# Substitutions in a minibinder against a predicted Vogesella acetyltransferase

The target is a predicted acetyltransferase from Vogesella.

Target sequence: MLNWQAAQADDFEALHQLRLAAMRPSLEAVGRYDPPRSRQRFASRFVAQDTRWILLAGERVGFAAMRVAEGYCQLEHLYVHPQAQGRGAGSWALHALQQEARLLGLGIRLAALRDSPANHFYQHLGFVRSHEEEWDIYYLWQP

Starting binder sequence: MTTLERMARNIEELIEELIRMIESGKYSKREVEEFAELVATLARLYIRSVLESPAFKRLMRNV

The predicted pose of the binder on its target:
């Protein structure tokens, strides 16, 4: 059973470790795996009120963070722990977030690391590439 | 209509739908609770958007 659980400010370290675990293969592949730097970057952008755990049968297997910007929803984070991947948690979470954005009358924007498998995931779920930069590909989804 | 106004109208419609769900008696407690939690989530996102809006920021500069 997949559900949300609101994150709290004191969840920061657990969220960071999950994010780091999820990003590690992609970052190592391009020589950018740097846990202290990753922690600092996450801390600078972390907003507990935007953040929710993904629960699978009561266990925290991932998290998402989405905020409303001017005219769109920004999906800042969507991560599933590697040991829980392949069980539908990521697709469930993104479908739920798409429903929220649709009900608000907004599209969703996000960025994915250029070479990560997340690019296929987002394209499969209806996101369209909007532009790209050196390290990231930017996507948009319209309801 | 502004983005904030449109979001507010959408949330108002969902609140009205929640009331209709309760009054109809056709939905389980779990179904009503799940829909109510969805509406609460959307309201939270909206309020956060209001507090980050240019209109609110202009108000805070003039106070």

All structures and binding effects described here come from computational prediction, and none has been measured in a lab.

## 1. R44→E

The first variant carries R44→E in binder helix 2, and the predicted call is reduced binding relative to the starting design, our initial baseline. R44 has no consistent partner on the target, yet with glutamate there the binder can no longer be placed reliably. The charge reversal may matter at longer range, but direct contacts don't explain the loss.

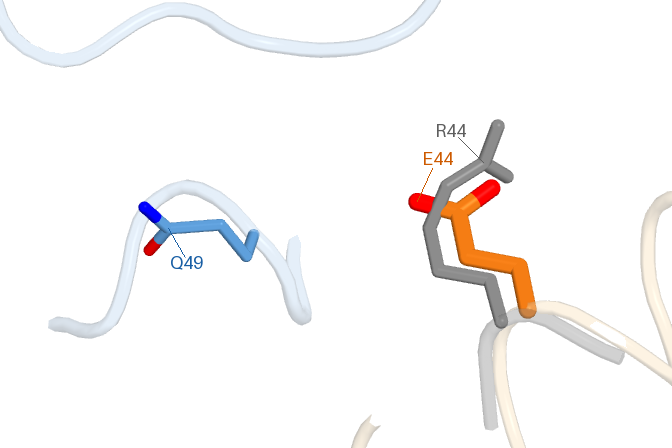
Binder R44→E with target Q49, showing the old side chain in gray, the new one in orange and the target residue in blue. The close-ups each come from a single predicted structure, whose polar contacts are dashed; the discussion ignores those that don't recur across predictions.

## 2. L42→N

Set against the baseline, the L42→N variant is predicted to be a far weaker binder. L42, in binder helix 2, rests against target E100, L103 and L104 on a helix. With asparagine, the binding arrangement becomes uncertain. A short polar amide is probably a poor replacement for a hydrophobic side chain that covers target leucines.

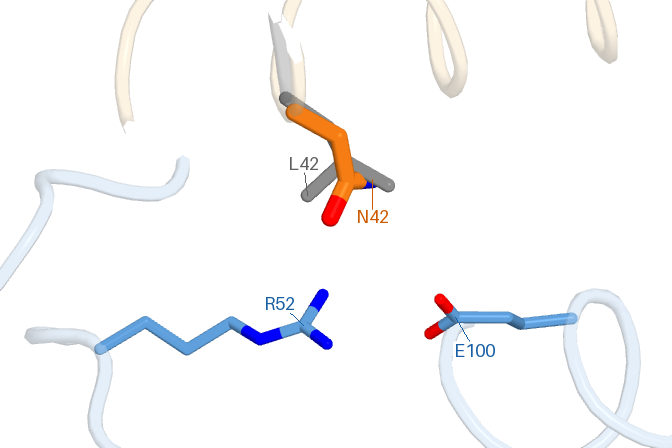
Binder L42→N with target R52 and E100, the old binder superimposed on the new pose.

## 3. N10→M

The N10→M variant shows greatly reduced predicted binding. From binder helix 1, N10 hydrogen bonds to the backbone of target L103 and L104, where the target helix ends. Methionine's side chain cannot donate such bonds, and the variant has no dependable docking position. Although the partners are leucines, this spot seems to call for a polar group that engages their backbone.

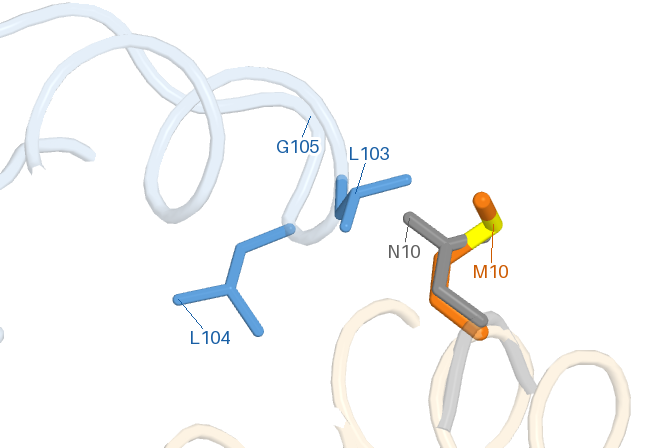
Binder N10→M with target L103, L104 and G105.

## 4. R6→Q

The predicted binding call for R6→Q is essentially no change, so the baseline keeps arginine. R6, in binder helix 1, hydrogen bonds to the backbone of target loop residue G105, while glutamine makes no lasting contact. That bond appears dispensable, perhaps because water can readily take its place.

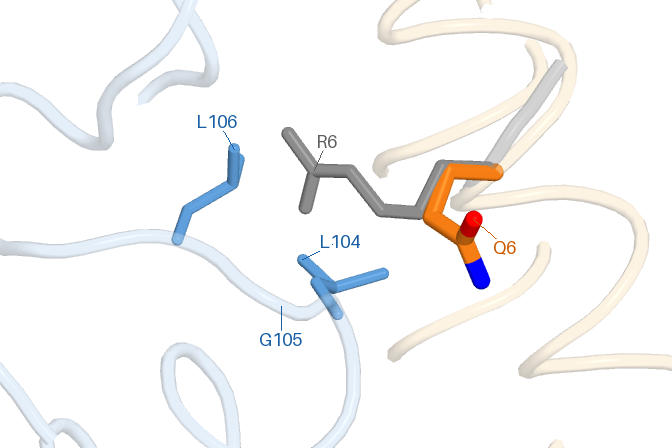
Binder R6→Q with target L104, G105 and L106.

## 5. L38→V

Next is L38→V, and the prediction is sharply reduced binding. L38, in binder helix 2, lies against target L103, and with valine the complex has no well-defined arrangement. Valine is still hydrophobic, but it is shorter, branches next to the backbone and is less comfortable in a helix. Shape and reach likely matter here.

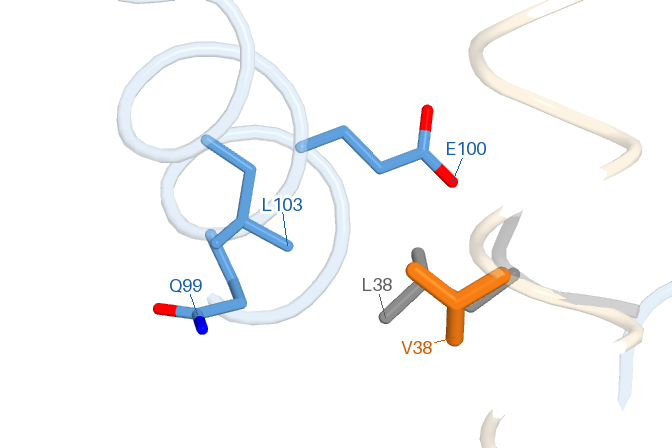
Binder L38→V with target Q99, E100 and L103.

## 6. I11→F

Compared with the baseline, the I11→F variant is modelled as a much weaker binder. I11, in binder helix 1, contacts target L104, whereas the phenylalanine variant cannot be docked with confidence. Binder M7, L42 and L45 also gather around that target leucine, so a rigid aromatic ring may simply not fit.

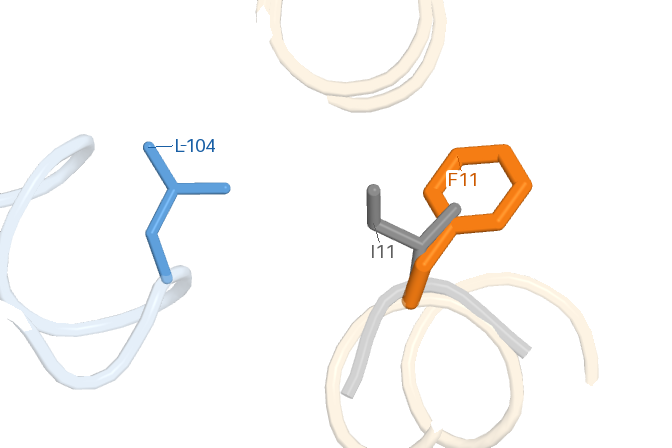
Binder I11→F with target L104.

## 7. R48→A

The R48→A variant shows reduced binding in the prediction. R48, in binder helix 2, lies along target Q49, hydrogen bonds to it and forms a salt bridge with target D50. With alanine, the binder's placement is uncertain. The substitution removes both length and charge, so this variant alone cannot say which is missed.

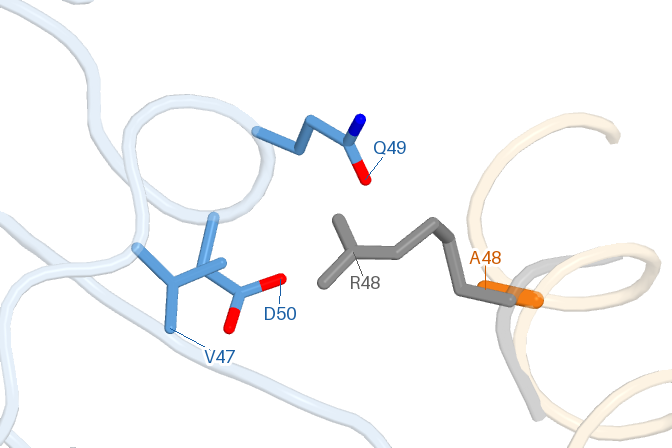
Binder R48→A with target V47, Q49 and D50.

## 8. S49→A

The computed binding call for S49→A is a gain, and this variant becomes the baseline. Binder position 49, in helix 2, sits against target strand residue V68 both before and after. A methyl group plausibly suits the nonpolar valine better than a hydroxyl does, and alanine also favors helix formation more than serine.

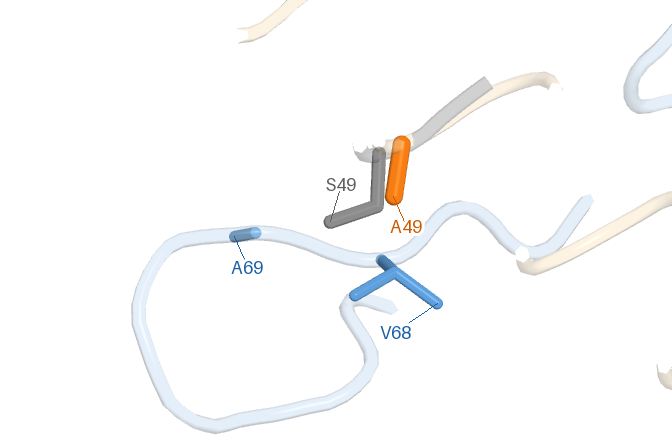
Binder S49→A with target V68 and A69.

## 9. M7→R and L14→F

This variant pairs M7→R with L14→F, both in binder helix 1, and the predicted call is far weaker binding. In the baseline, M7 nestles among target V68, L104 and L106, while L14 meets target L103. No reliable complex emerges for the variant. A charge in the hydrophobic patch could be responsible, as could the bulkier ring, and the two effects cannot be separated here.

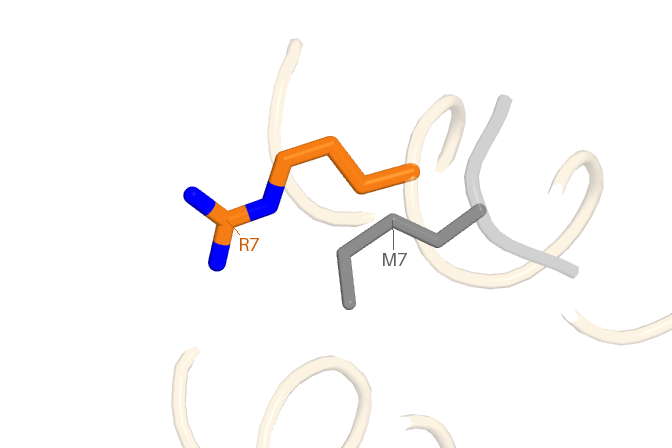
Binder M7→R, with the old binder superimposed on the new pose and no target residue near enough to draw.

## 10. R48→M

The R48→M variant is predicted to bind about as well as the baseline, which keeps arginine. Methionine preserves the contact with target Q49 but gives up the salt bridge to target D50. Taken with the alanine result, this suggests that a long, flexible side chain lying along the glutamine matters more than the charge.

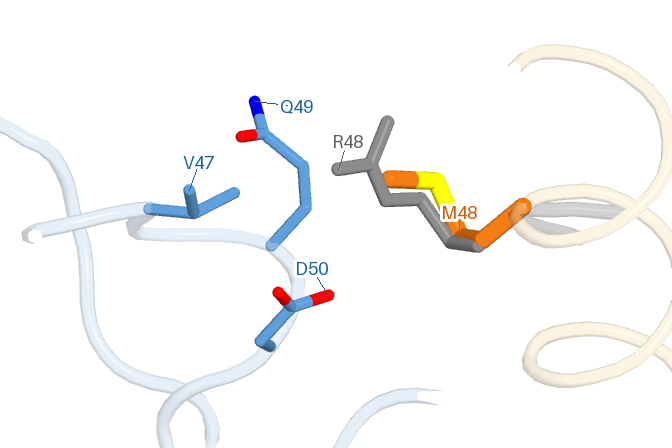
Binder R48→M with target V47, Q49 and D50.

## 11. R48→H

The R48→H variant shows lower predicted binding. Like methionine, histidine still touches target Q49 and lacks the salt bridge to target D50, so the contacts alone don't distinguish them. Its shorter, stiffer side chain may follow the target surface less well, which would fit all the substitutions tried here so far.

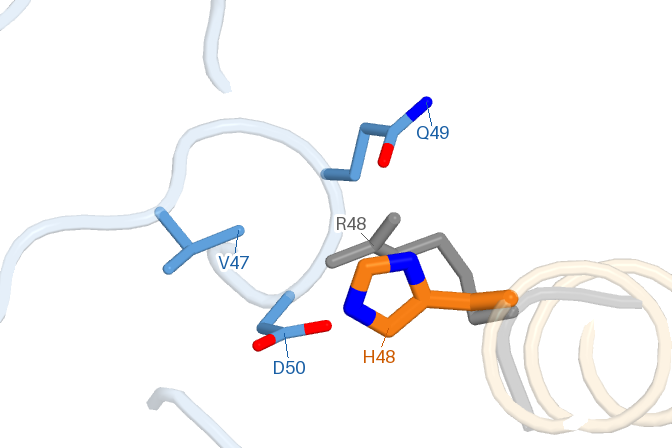
Binder R48→H with target V47, Q49 and D50.

## 12. M7→F

The modelled binding call for M7→F is a large loss. Binder M7 fits against target V68, L104 and L106, but phenylalanine leaves the docking unresolved. Both residues are hydrophobic, so the likely problem is shape: this patch may accommodate an aliphatic chain more easily than a broad, flat ring.

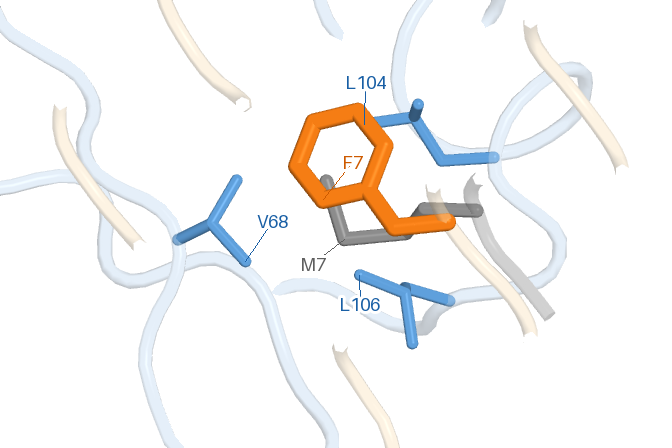
Binder M7→F with target V68, L104 and L106.

## 13. M7→I

Next is M7→I, which is predicted to enhance binding and joins S49→A in the baseline. Isoleucine only grazes target V68, L104 and L106, where methionine made fuller contact, and binder I11 and L45 both lose contact with target L104. The contacts therefore don't explain the gain. A less flexible side chain may cost less to hold in place, but that is conjecture.

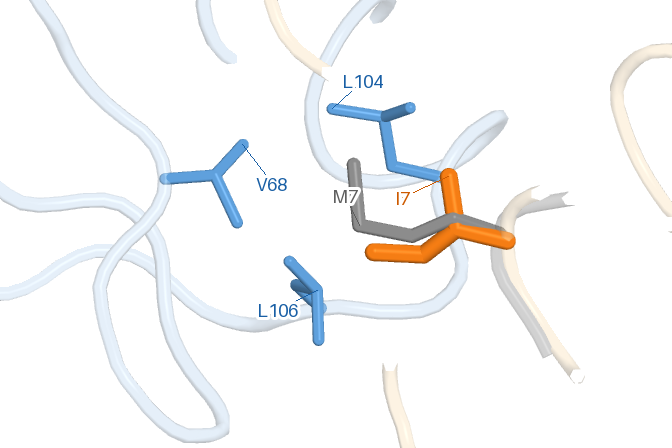
Binder M7→I with target V68, L104 and L106.

## 14. L51→E and V63→L

The variant with L51→E and V63→L is a stronger predicted binder than the baseline, and both substitutions carry forward. Neither binder position 51 in helix 2 nor position 63 in the terminal loop holds a contact with the target, before or after. Elsewhere, binder T3 now meets target G71, binder I7 meets target L104, and binder R6 hydrogen bonds to the backbone of target G105. The effect looks indirect and cannot be assigned to either substitution alone.

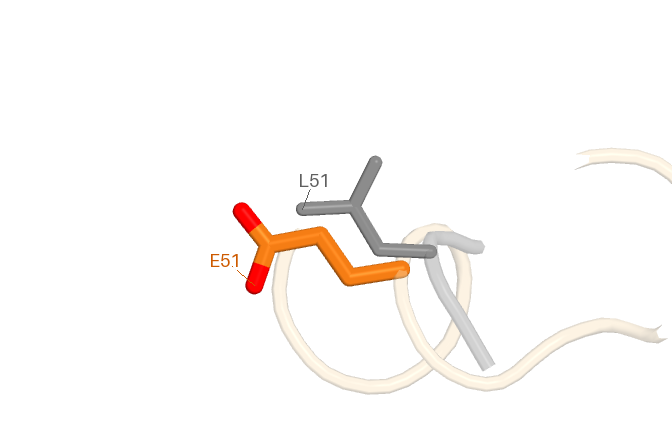
Binder L51→E, with no target residue close enough to be shown.

## 15. I7→M

The I7→M variant shows roughly unchanged predicted binding, so isoleucine stays. Methionine reaches target V68 as well as L104. Binder N10 and I11 gain packing against target L104, and binder T3 shifts from target G71 to L106. The added contacts bring no clear benefit, and isoleucine's earlier advantage seems to depend on the rest of the sequence.

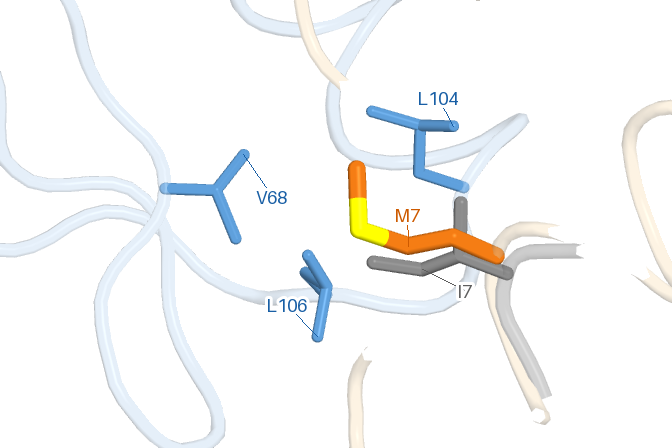
Binder I7→M with target V68, L104 and L106.

## 16. N10→I and L45→D

The predicted binding call for N10→I with L45→D is a heavy loss. In the baseline, binder N10 bonds to the backbone of target L103 and L104, and L45 in binder helix 2 contacts target strand residue M66. The variant has no trustworthy placement. Isoleucine removes the amide, as the earlier methionine did, while aspartate puts a charge at a nonpolar contact. Either or both could be responsible.

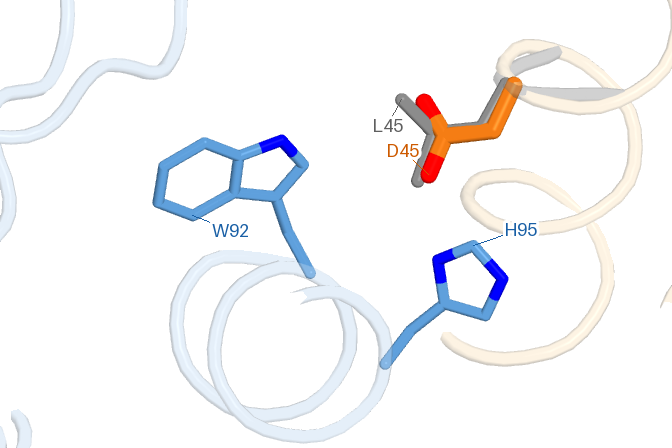
Binder L45→D with target W92 and H95, the old binder superimposed on the new pose.

## 17. L38→Y

For L38→Y, the prediction is greatly reduced binding. Tyrosine keeps leucine's contact with target L103 and extends to target Q99 and E100, while binder T3 moves from target G71 to L106. These contacts don't account for so large a drop. Since valine also fares badly, the position may need something close to leucine's size and shape.

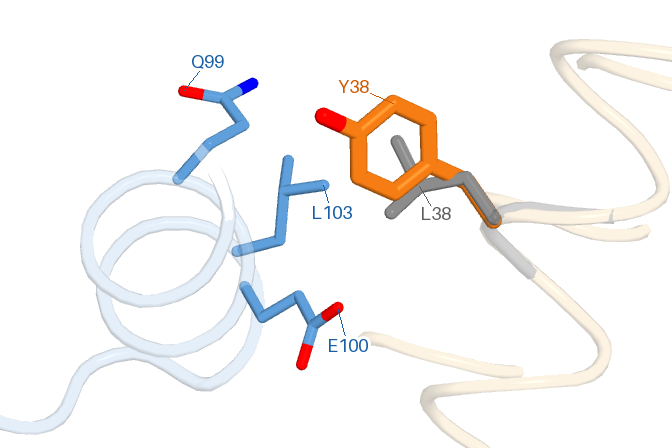
Binder L38→Y with target Q99, E100 and L103.

## 18. L45→M

Set against the baseline, the L45→M variant is computed to be a roughly equivalent binder, and leucine stays. Leucine contacts target M66, while methionine also reaches target V68 and L104. Meanwhile, binder I7 loses its contact with target L104. The longer side chain may redistribute the hydrophobic packing without improving it overall.

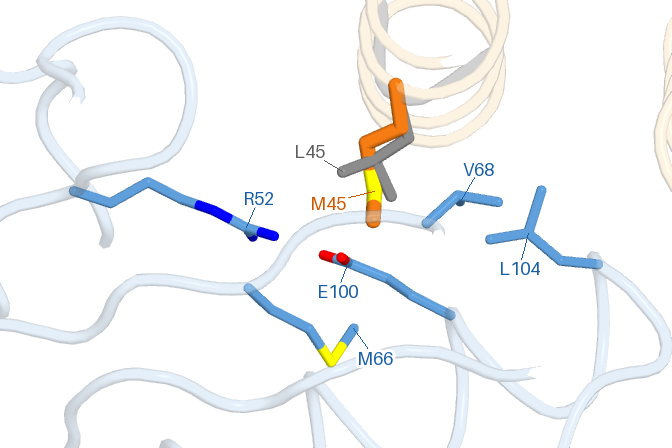
Binder L45→M with target R52, M66, V68, E100 and L104.

## 19. L14→S

The L14→S variant shows improved predicted binding and becomes the baseline. Leucine rests on target L103, which serine only brushes. Binder N10 and I11 gain packing against target L104, and binder L38 reaches target Q99. In exchange, binder T3 leaves target G71, binder I7 leaves target L104, and binder N10 loses its backbone bond to target L103. The smaller residue may let the helices settle differently, though such mixed changes establish no single cause.

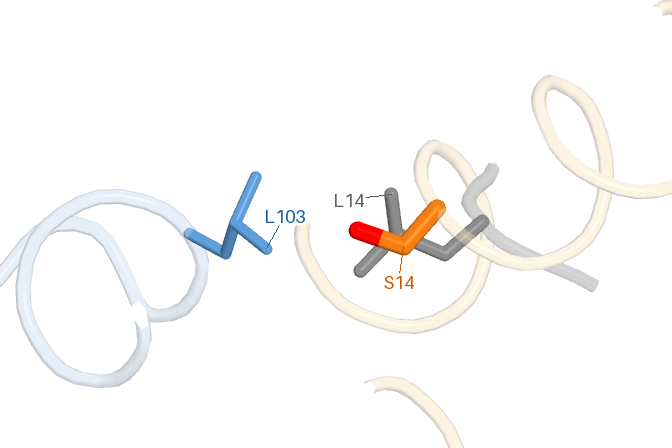
Binder L14→S with target L103.

## The best design and what this target wants

The best design overall carries M7→I, L14→S, S49→A, L51→E and V63→L. It is predicted to bind far better than the start, with a confidently modelled interface.

Final binder sequence: MTTLERIARNIEESIEELIRMIESGKYSKREVEEFAELVATLARLYIRAVEESPAFKRLMRNL

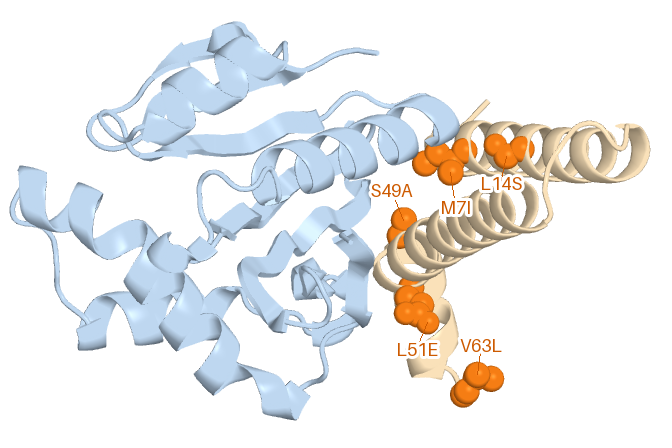
The whole final complex, with the target in pale blue, the binder in pale orange and side chains that differ from the start as orange spheres.

The predictions favor a binder that covers target L103 and L104, along with nearby M66, V68 and L106, using nonaromatic hydrophobic side chains. Binder L38 and L42 lie along the target helix at E100 and L103, with binder T41 also touching target E100. Binder I11, L42 and L45 surround target L104. Leucine is the preferred residue among those tried at binder positions 38 and 42, and isoleucine at 11. Position 7 accepts isoleucine or methionine, and position 45 leucine or methionine.

Around that core, the predictions favor asparagine at binder position 10, bonded to the backbone of target L104. Binder position 48 does best with a long, flexible side chain against target Q49, and its salt bridge to target D50 appears optional. Small residues are favored at binder position 49, where alanine faces target V68, and at position 14, where serine sits near target L103. The binder's E51 and L63 are supported only as a pair and make no steady contact.

The predictions argue against aromatic rings at binder positions 7, 11 and 38, valine at 38, asparagine at 42, methionine at 10, glutamate at 44, and alanine or histidine at 48. Charges at 7 and 45 are also suspect, though each appears only alongside another substitution. Across these variants, side chain shape seems a better guide to predicted binding than how much of the target a residue touches.